# Varying a nanobody against the C-terminal domain of TonB

The target is the C-terminal region of a TonB protein from Chitinophaga: MNVFTQVDHMPEYPGGKAALAKFLVKNFRYPEQEQFQATFFCRFVIDTTGKVIAAGILNKSLAEWSPAERALVNAVTKMPKWKPGSCAGKVVPVLFVLPLRL

The starting binder is a nanobody (VHH) of 120 residues: QVQLVESGGGLVQAGGSLRLSCAASGSILYIDIMGWYRQAPGKQREVVATSKDDGITNYADSVKGRFTISRDNDKNTVDLQMNNLKPEDTADYYCRATGITDGFDLRAYWGQGTQVTVSS

Predicted structure:
Amino acid sequence: MNVFTQVDHMPEYPGGKAALAKFLVKNFRYPEQEQFQATFFCRFVIDTTGKVIAAGILNKSLAEWSPAERALVNAVTKMPKWKPGSCAGKVVPVLFVLPLRL
Amino acid sequence: QVQLVESGGGLVQAGGSLRLSCAASGSILYIDIMGWYRQAPGKQREVVATSKDDGITNYADSVKGRFTISRDNDKNTVDLQMNNLKPEDTADYYCRATGITDGFDLRAYWGQGTQVTVSS
């Protein structure tokens, strides 16, 4: 499967970036009372049907994932279907990298 | 950048009412919790009331039945209606919001505060 990183139209989360942000807050527990600072780079593919597949942490194997990173990947796998990306009028699978800073 | 701007503070006689308002502006994708905190001279800052985006509210015991928090998710504002004010309500009142910005930074943000003085 050829996965695109640059396309004419990127995949869109249903309801846009604000809805994606809400989903992350509701499905990825974060410590409100602790001074926790971290940056996560979650990667996944939006396939041609809009399904989230191949979720993981950028440049890390499964054995290297922290508990927080595992929680983020788990939340990402629960996402509803996205609007798939397209290039030259054709729907294509697209790699998405989601940075999340705490 | 997220900026919280409070208004509505001032001097009021005991038994009176004030309405505080706070507006969040800037590169905001989603605000989870908005609320009001207060700090009286010589005391620690304490929560007064909070409102989640789904309508769940919480109040400090000392203000229940007298204060009402309300939130407008479309305008990103949170108001605190303060009734039957008492001298012990005298404090600096601070707006706080927790949310995610365009850069996907999940942070708590604070306003600069507004003074409420309740005279006897």

Residues are numbered sequentially along each chain, without an antibody numbering scheme. Every structure and every effect on binding described here is computed, not measured.

The site has two main parts. A target helix presents L20, A21, L24 and V25 among the lysines K17, K22 and K26, and a target strand runs from L98 to L102 and includes R101. The target's E34 lies in a loop at the edge.

In the starting model, the binder's L29, Y30 and D32 in CDR1 and D53 in CDR2 face the helix. In CDR3, I100 rests on the helix, F104 reaches both helix and strand, and the backbones of F104 and L106 form hydrogen bonds with that of the target's R101. Each variant is made from, and compared with, the current lead, which is initially the starting design.

## Y30M/F104M

Y30M/F104M is predicted to diminish binding sharply. In the current lead, the binder's Y30 lies against the target's A21, K22 and V25, while F104 nestles among the target's L20, A21, L24, L98 and L100. The variant cannot be placed reliably on the target, so its contacts are unknown.

Methionine is hydrophobic, but it is flexible and lacks the broad face of a ring. Losing aromatic surface may be the cause, though the two changes cannot be judged separately.

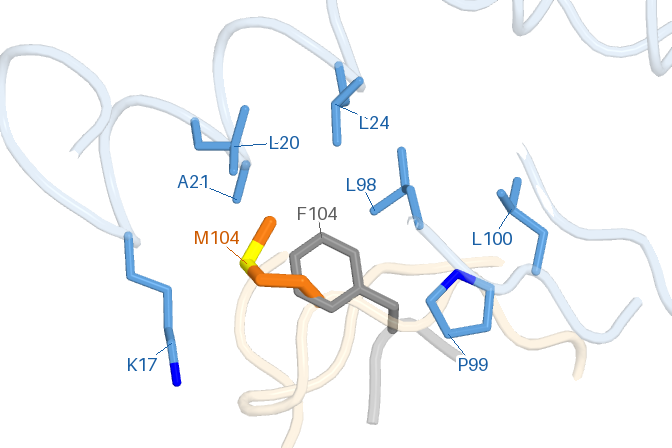
F104M is shown with the target's K17, L20, A21, L24 and L98 to L100, with the old side chain in gray, the new one in orange and target residues in blue. Each close-up shows one of several predicted models, with close polar atoms joined by dashes; the text follows the consensus of the predictions, so the two can differ.

## L29G/D102N

This pair scores below the current lead. The binder's L29 covers the target's K17 and A21, whereas D102 in CDR3 has no lasting contact. Again, the variant has no dependable bound model.

Glycine removes a hydrophobic side chain and loosens the backbone, and asparagine removes a negative charge from a binder that faces a lysine-rich site. Either could contribute.

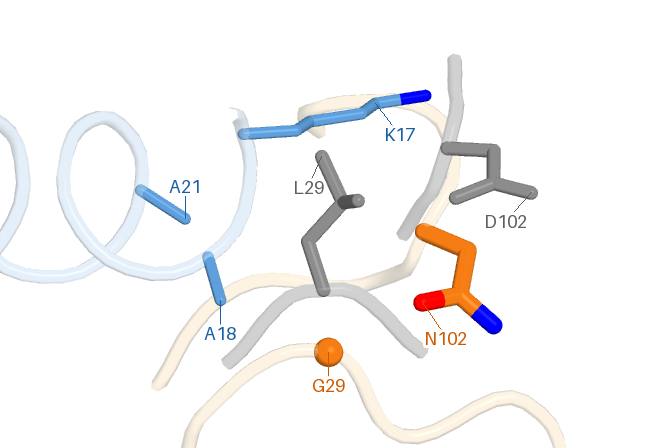
L29G/D102N is shown with the target's K17, A18 and A21.

## D105T

With D105T, predicted affinity rises. The binder's D105 lies against the target's R101 and forms a salt bridge with it. T105 keeps the close contact but gives up the charge pairing.

An exposed salt bridge can be worth little, because both partners are already well solvated by water. Threonine also favors an extended backbone, which may suit a residue between F104 and L106, both bonded to the target strand. D105T is carried forward.

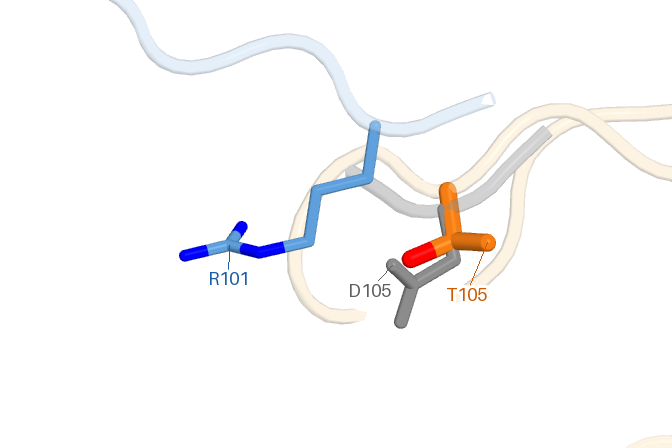
D105T is shown with the target's R101.

## D53N

D53N is expected to hurt. The binder's D53 forms salt bridges with the target's K22 and K26, while N53 makes no persistent contact. The salt bridge from the binder's D32 to K26 disappears too.

Asparagine is nearly the same size and shape as aspartate, so the result points to charge. Unlike the aspartate at position 105, this one appears to be valuable, perhaps because it belongs to a network of acids and lysines.

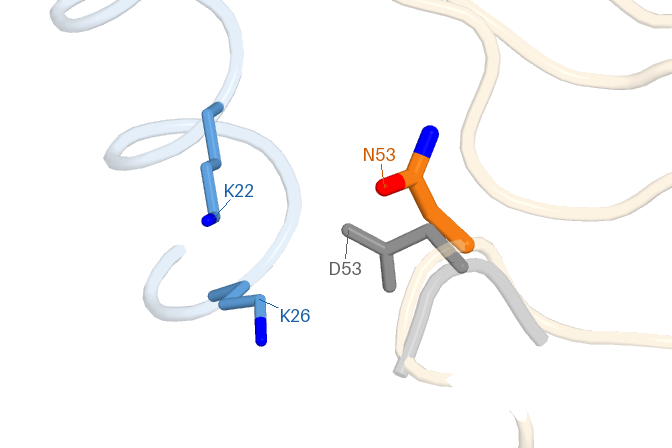
D53N is shown with the target's K22 and K26.

## Y30W

Predicted affinity falls with Y30W. The binder's tyrosine touches the target's A21, K22 and V25, and tryptophan shifts this footprint to K22, V25 and K26. The binder's L29 gains contact with K17, but D32 loses both its contact with V25 and its salt bridge to K26. The binder's L106 also parts from the target's own Y30.

The larger ring seems to intrude on the area that D32 uses, displacing existing interactions as it makes a new one.

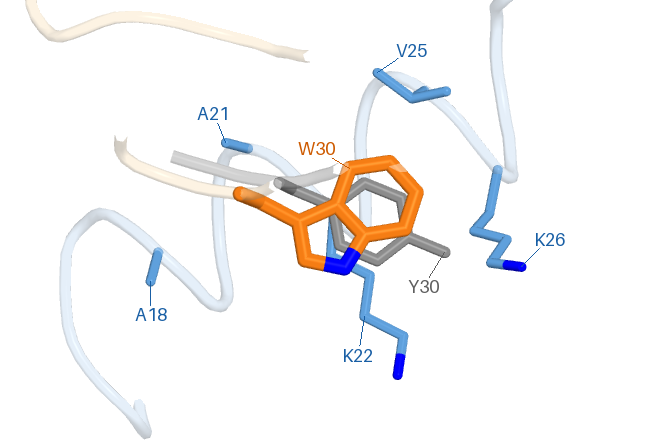
Y30W is shown with the target's A18, A21, K22, V25 and K26.

## Y30L

Y30L is also predicted to diminish binding. Leucine reaches the same target residues as tyrosine: A21, K22 and V25. The binder's L29, D102 and F104 pick up contacts with the target's K17, but F104 leaves A21, and the salt bridge from D32 to K26 breaks.

Both a larger and a smaller side chain thus cost the same salt bridge. Tyrosine may have the shape that seats CDR1 best on the helix.

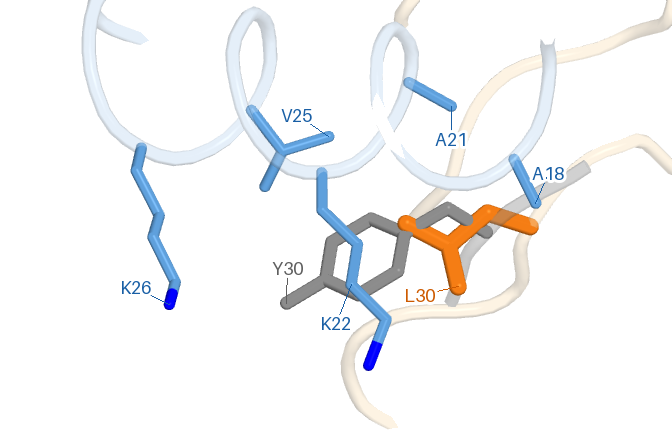
Y30L is shown with the target's A18, A21, K22, V25 and K26.

## F104P/L106W

F104P/L106W scores far below the current lead. The binder's F104 fills the hydrophobic patch around the target's L20 and L24, L106 touches the target's Y30 and L102, and both bond to the backbone of R101. No trustworthy complex emerges for the variant.

Proline has no backbone NH to donate and cannot cover the area that phenylalanine does, while tryptophan needs much more room than leucine. Either could disrupt the pairing with the strand.

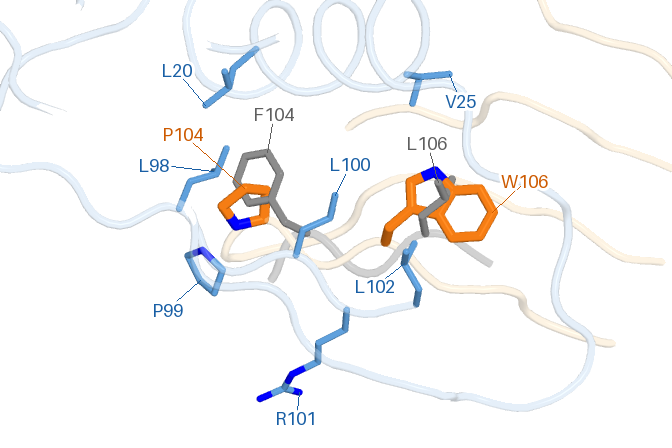
F104P/L106W is shown with the target's L20, V25 and L98 to L102.

## R96M

R96M is expected to weaken binding. The binder's R96, at the base of CDR3, only grazes the target's E34. Methionine has no regular contact with the target, although the binder's L29 gains one with K17.

So faint a contact explains little. Arginine may offer a longer-range attraction to the acidic loop, or it may support the shape of CDR3.

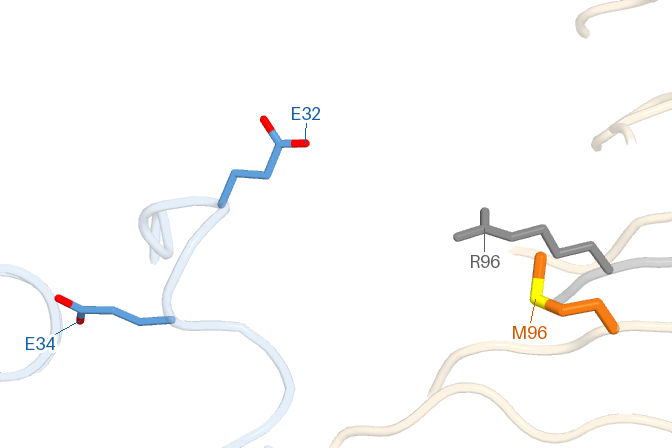
R96M is shown with the target's E32 and E34.

## R96Y

R96Y likewise scores below the current lead. Tyrosine does not replace the arginine's marginal contact with the target's E34, and the binder's L106 loses touch with the target's Y30.

A flexible neutral side chain and an aromatic one both fall short here, which suggests that something particular to arginine, plausibly its charge, is useful.

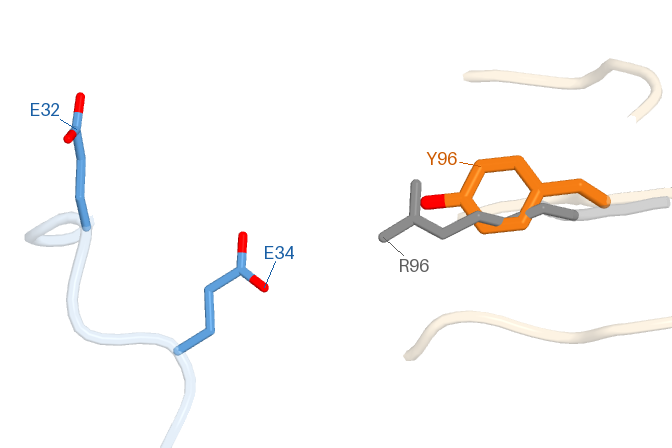
R96Y is shown with the target's E32 and E34.

## D102E/G103S

D102E/G103S is predicted to boost binding. The binder's D102 has no stable partner, while the longer E102 just reaches the target's K17. G103 makes a backbone hydrogen bond to the target's R101 that S103 does not hold in this model. The binder's L29 gains contact with K17, and F104 loses contact with the target's L100.

Glutamate may bring its charge closer to the lysine, and serine may restrain a flexible loop. The contacts do not settle which matters, and both changes enter the current lead.

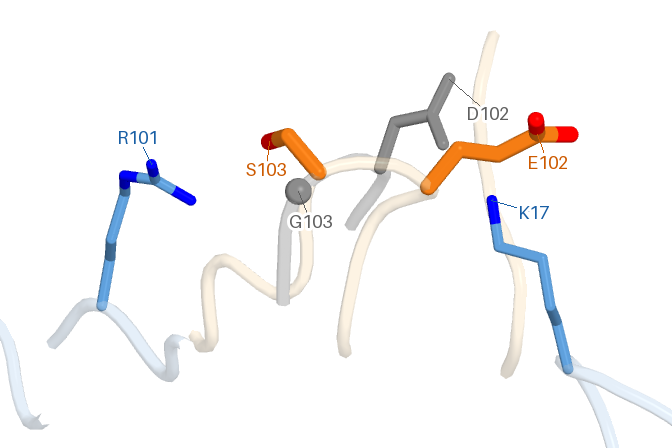
D102E/G103S is shown with the target's K17 and R101.

## G99A

G99A is predicted to be advantageous. Neither glycine nor alanine at this CDR3 position is in sustained contact with the target. Elsewhere, the binder's L106 gains contact with the target's V25, and the binder's Y30 loses contact with A21.

The effect is probably indirect. Alanine permits fewer backbone conformations than glycine and may hold the loop closer to its bound shape. The current lead now includes G99A.

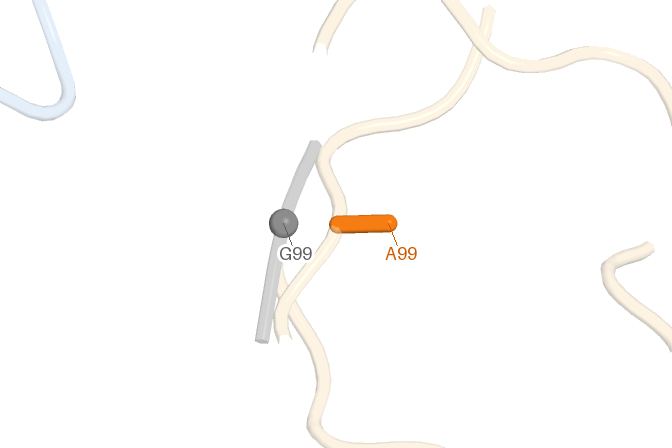
G99A is shown with no target residue close enough to be drawn.

## Y30W/R96Y

Predicted affinity falls steeply with Y30W/R96Y. Tryptophan extends the contact at binder position 30 from the target's K22 and V25 to K26, and D32 again loses its hold on V25 and K26. Y96 lacks the arginine's light touch on the target's E34.

Each change was unfavorable alone in an earlier lead. Their costs appear to accumulate, even with the intervening changes in CDR3.

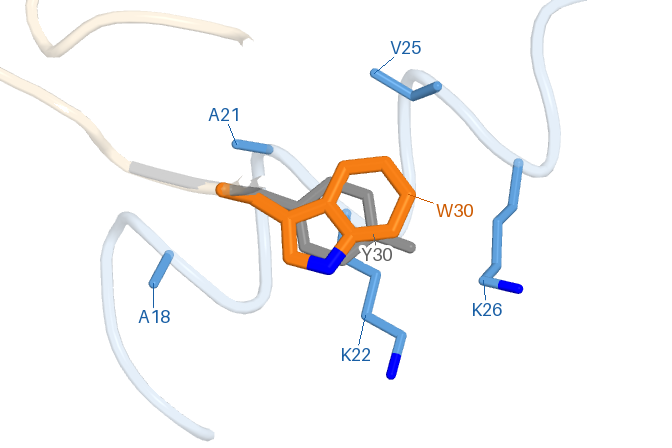
Y30W is shown with the target's A18, A21, K22, V25 and K26.

## R107F

R107F is expected to hurt. The binder's R107 skims the target's R101 and L102, while phenylalanine brushes E34 and Q37 instead. The binder's D32 and T98 gain contacts with the target's Y30, and the binder's W110 forms a hydrogen bond to E34, but the salt bridge from D32 to K26 is lost.

Removing a positive charge near R101 might look attractive. However, the binder seems to shift toward the target's loop, and the new contacts apparently do not repay the disturbance.

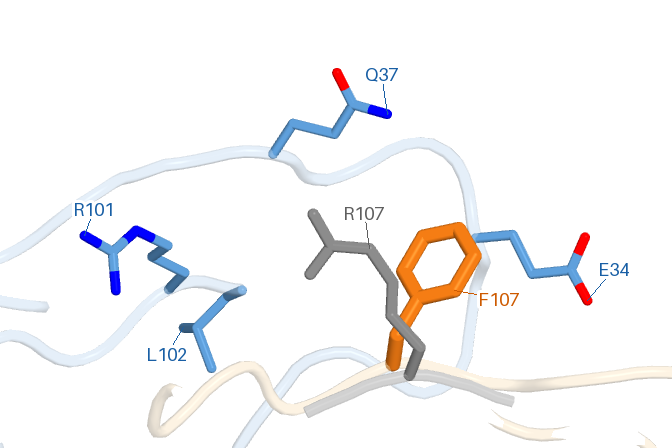
R107F is shown with the target's E34, Q37, R101 and L102.

## L106D

L106D is predicted to be damaging. The binder's L106 sits against the target's V25 and L102. Aspartate keeps the backbone hydrogen bond with R101 but loses both hydrophobic contacts.

A short, charged side chain is costly to remove from water and offers little to nonpolar neighbors. The backbone bond alone seems insufficient.

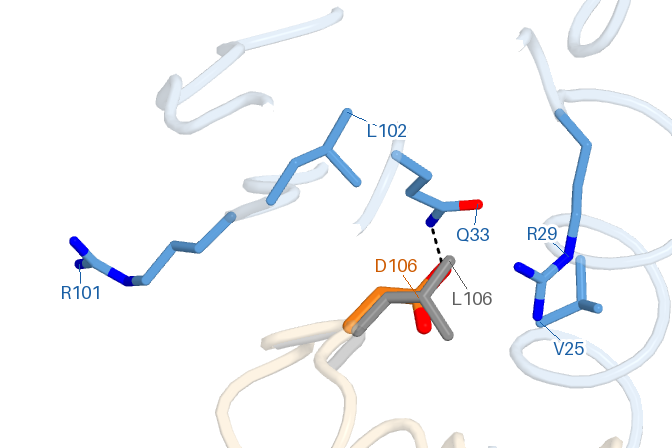
L106D is shown with the target's V25, R29, Q33, R101 and L102.

## R96G/R107T

This variant scores far below the current lead. The binder's R96 and R107 make only glancing contacts, with the target's E34 and with R101 and L102 respectively, and neither replacement keeps them. The salt bridge from D32 to K26 and the contact between L106 and V25 also vanish.

These wider losses suggest that the arginines help position CDR3, and glycine may loosen its base further. The share due to each change is unknown.

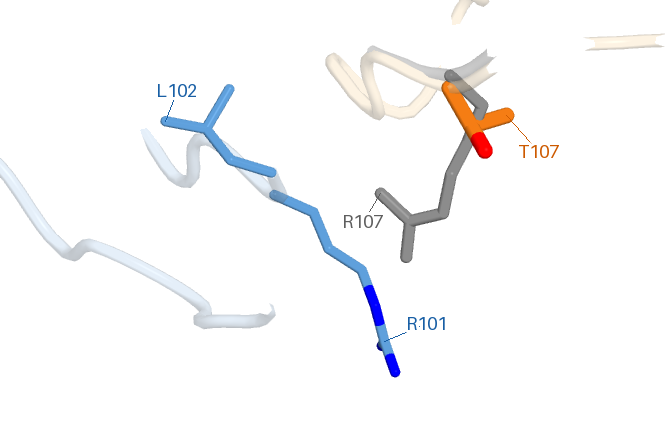
R107T is shown with the target's R101 and L102.

## L106Q

A large drop in predicted affinity follows L106Q. Glutamine preserves the backbone bond with the target's R101 and the contact with L102, but not the contact with V25. The binder's L29 also loses the target's A18.

As with aspartate, a polar group probably fits poorly in this nonpolar spot. The contacts do not explain why glutamine is penalized more heavily.

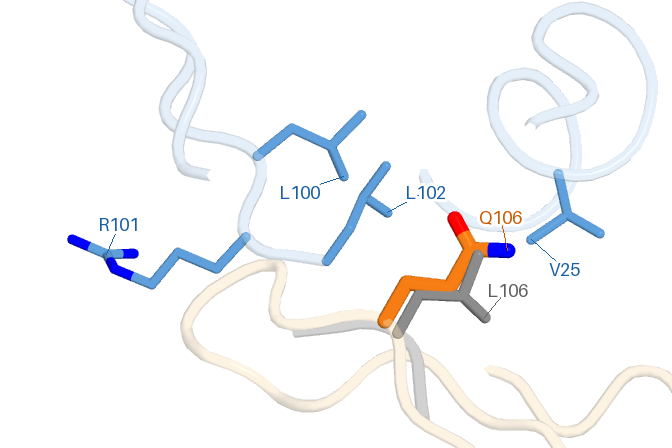
L106Q is shown with the target's V25, L100, R101 and L102.

## L106Y

L106Y is predicted to be tolerated, scoring about level with the current lead. Like leucine, tyrosine touches the target's V25 and L102 and keeps the backbone bond with R101.

Position 106 therefore seems to need enough hydrophobic surface to span helix and strand, which a ring can also supply. With no clear gain, the current lead keeps leucine.

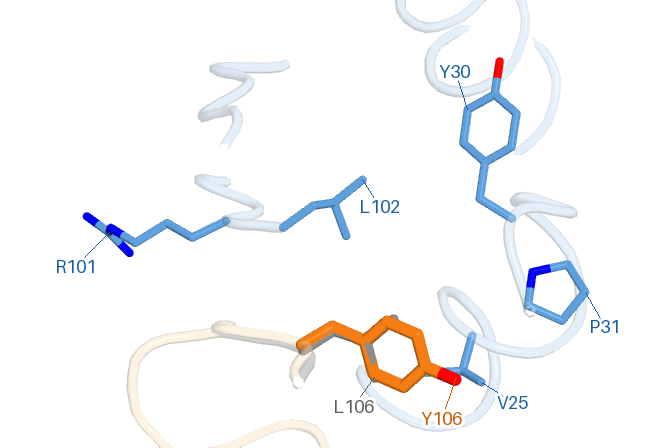
L106Y is shown with the target's V25, Y30, P31, R101 and L102.

## E102Y/T105V

E102Y/T105V is predicted to diminish binding. In the current lead, the binder's E102 now forms a salt bridge and a backbone hydrogen bond with the target's K17, and tyrosine keeps neither. V105 rests against the target's R101 just as threonine does.

Losing the interaction with K17 is the more visible explanation, but a cost from removing threonine's hydroxyl cannot be excluded.

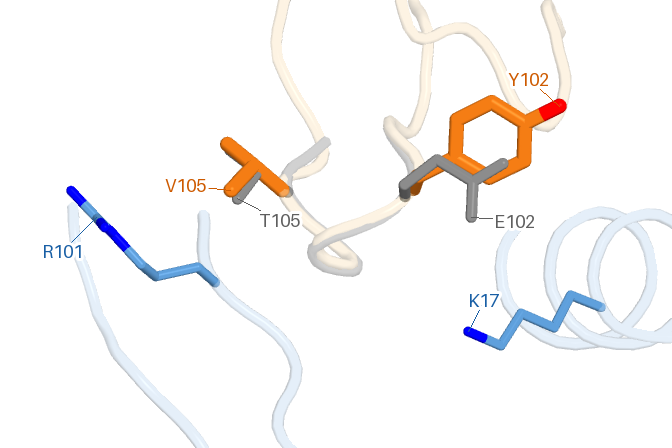
E102Y/T105V is shown with the target's K17 and R101.

## The final design

The best design overall is G99A/D102E/G103S/D105T: QVQLVESGGGLVQAGGSLRLSCAASGSILYIDIMGWYRQAPGKQREVVATSKDDGITNYADSVKGRFTISRDNDKNTVDLQMNNLKPEDTADYYCRATAITESFTLRAYWGQGTQVTVSS

Its predicted binding is far better than that of the start, and its interface is modelled with confidence. All of its changes lie in CDR3. In this model, E102 pairs with the target's K17, and S103 makes the backbone hydrogen bond to R101 seen earlier with glycine.

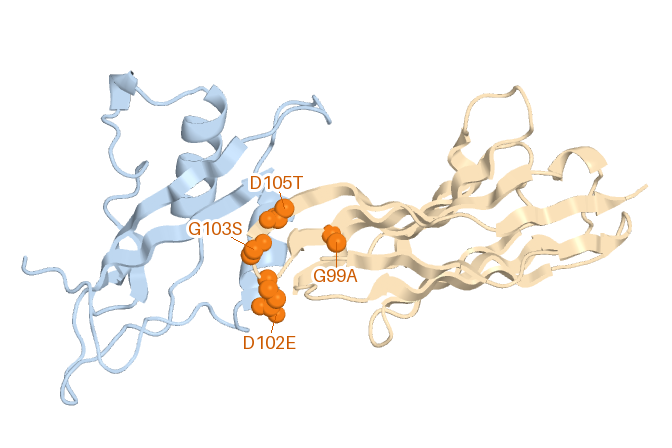
The final complex is shown with the target in pale blue, the binder in pale orange and the side chains that differ from the start as orange spheres.

## What this target wants from a binder

The predictions favor a hydrophobic center held against the target strand by backbone hydrogen bonds to R101. The binder's F104 covers the patch around the target's L20, A21, L24 and L98, although it was only changed alongside other residues. Position 106 needs a sizable hydrophobic side chain, leucine or tyrosine, to span the target's V25 and L102. The binder's L29 and I100 add nonpolar contact with the helix, and tyrosine is preferred at binder position 30.

Around this center, the predictions favor acids facing the helix lysines: D53 for K22 and K26, D32 for K26, and probably E102 for K17. Opposite R101, neutral threonine at position 105 does better than aspartate. Within CDR3, alanine is favored over glycine at 99, and serine at 103 is favorable in combination with E102.

The predictions argue against aspartate or glutamine at 106, neutralizing D53, and replacing R96 or R107, despite their faint contacts. They also warn against changes that break the salt bridge between the binder's D32 and the target's K26, a loss that recurs among the lower-scoring variants.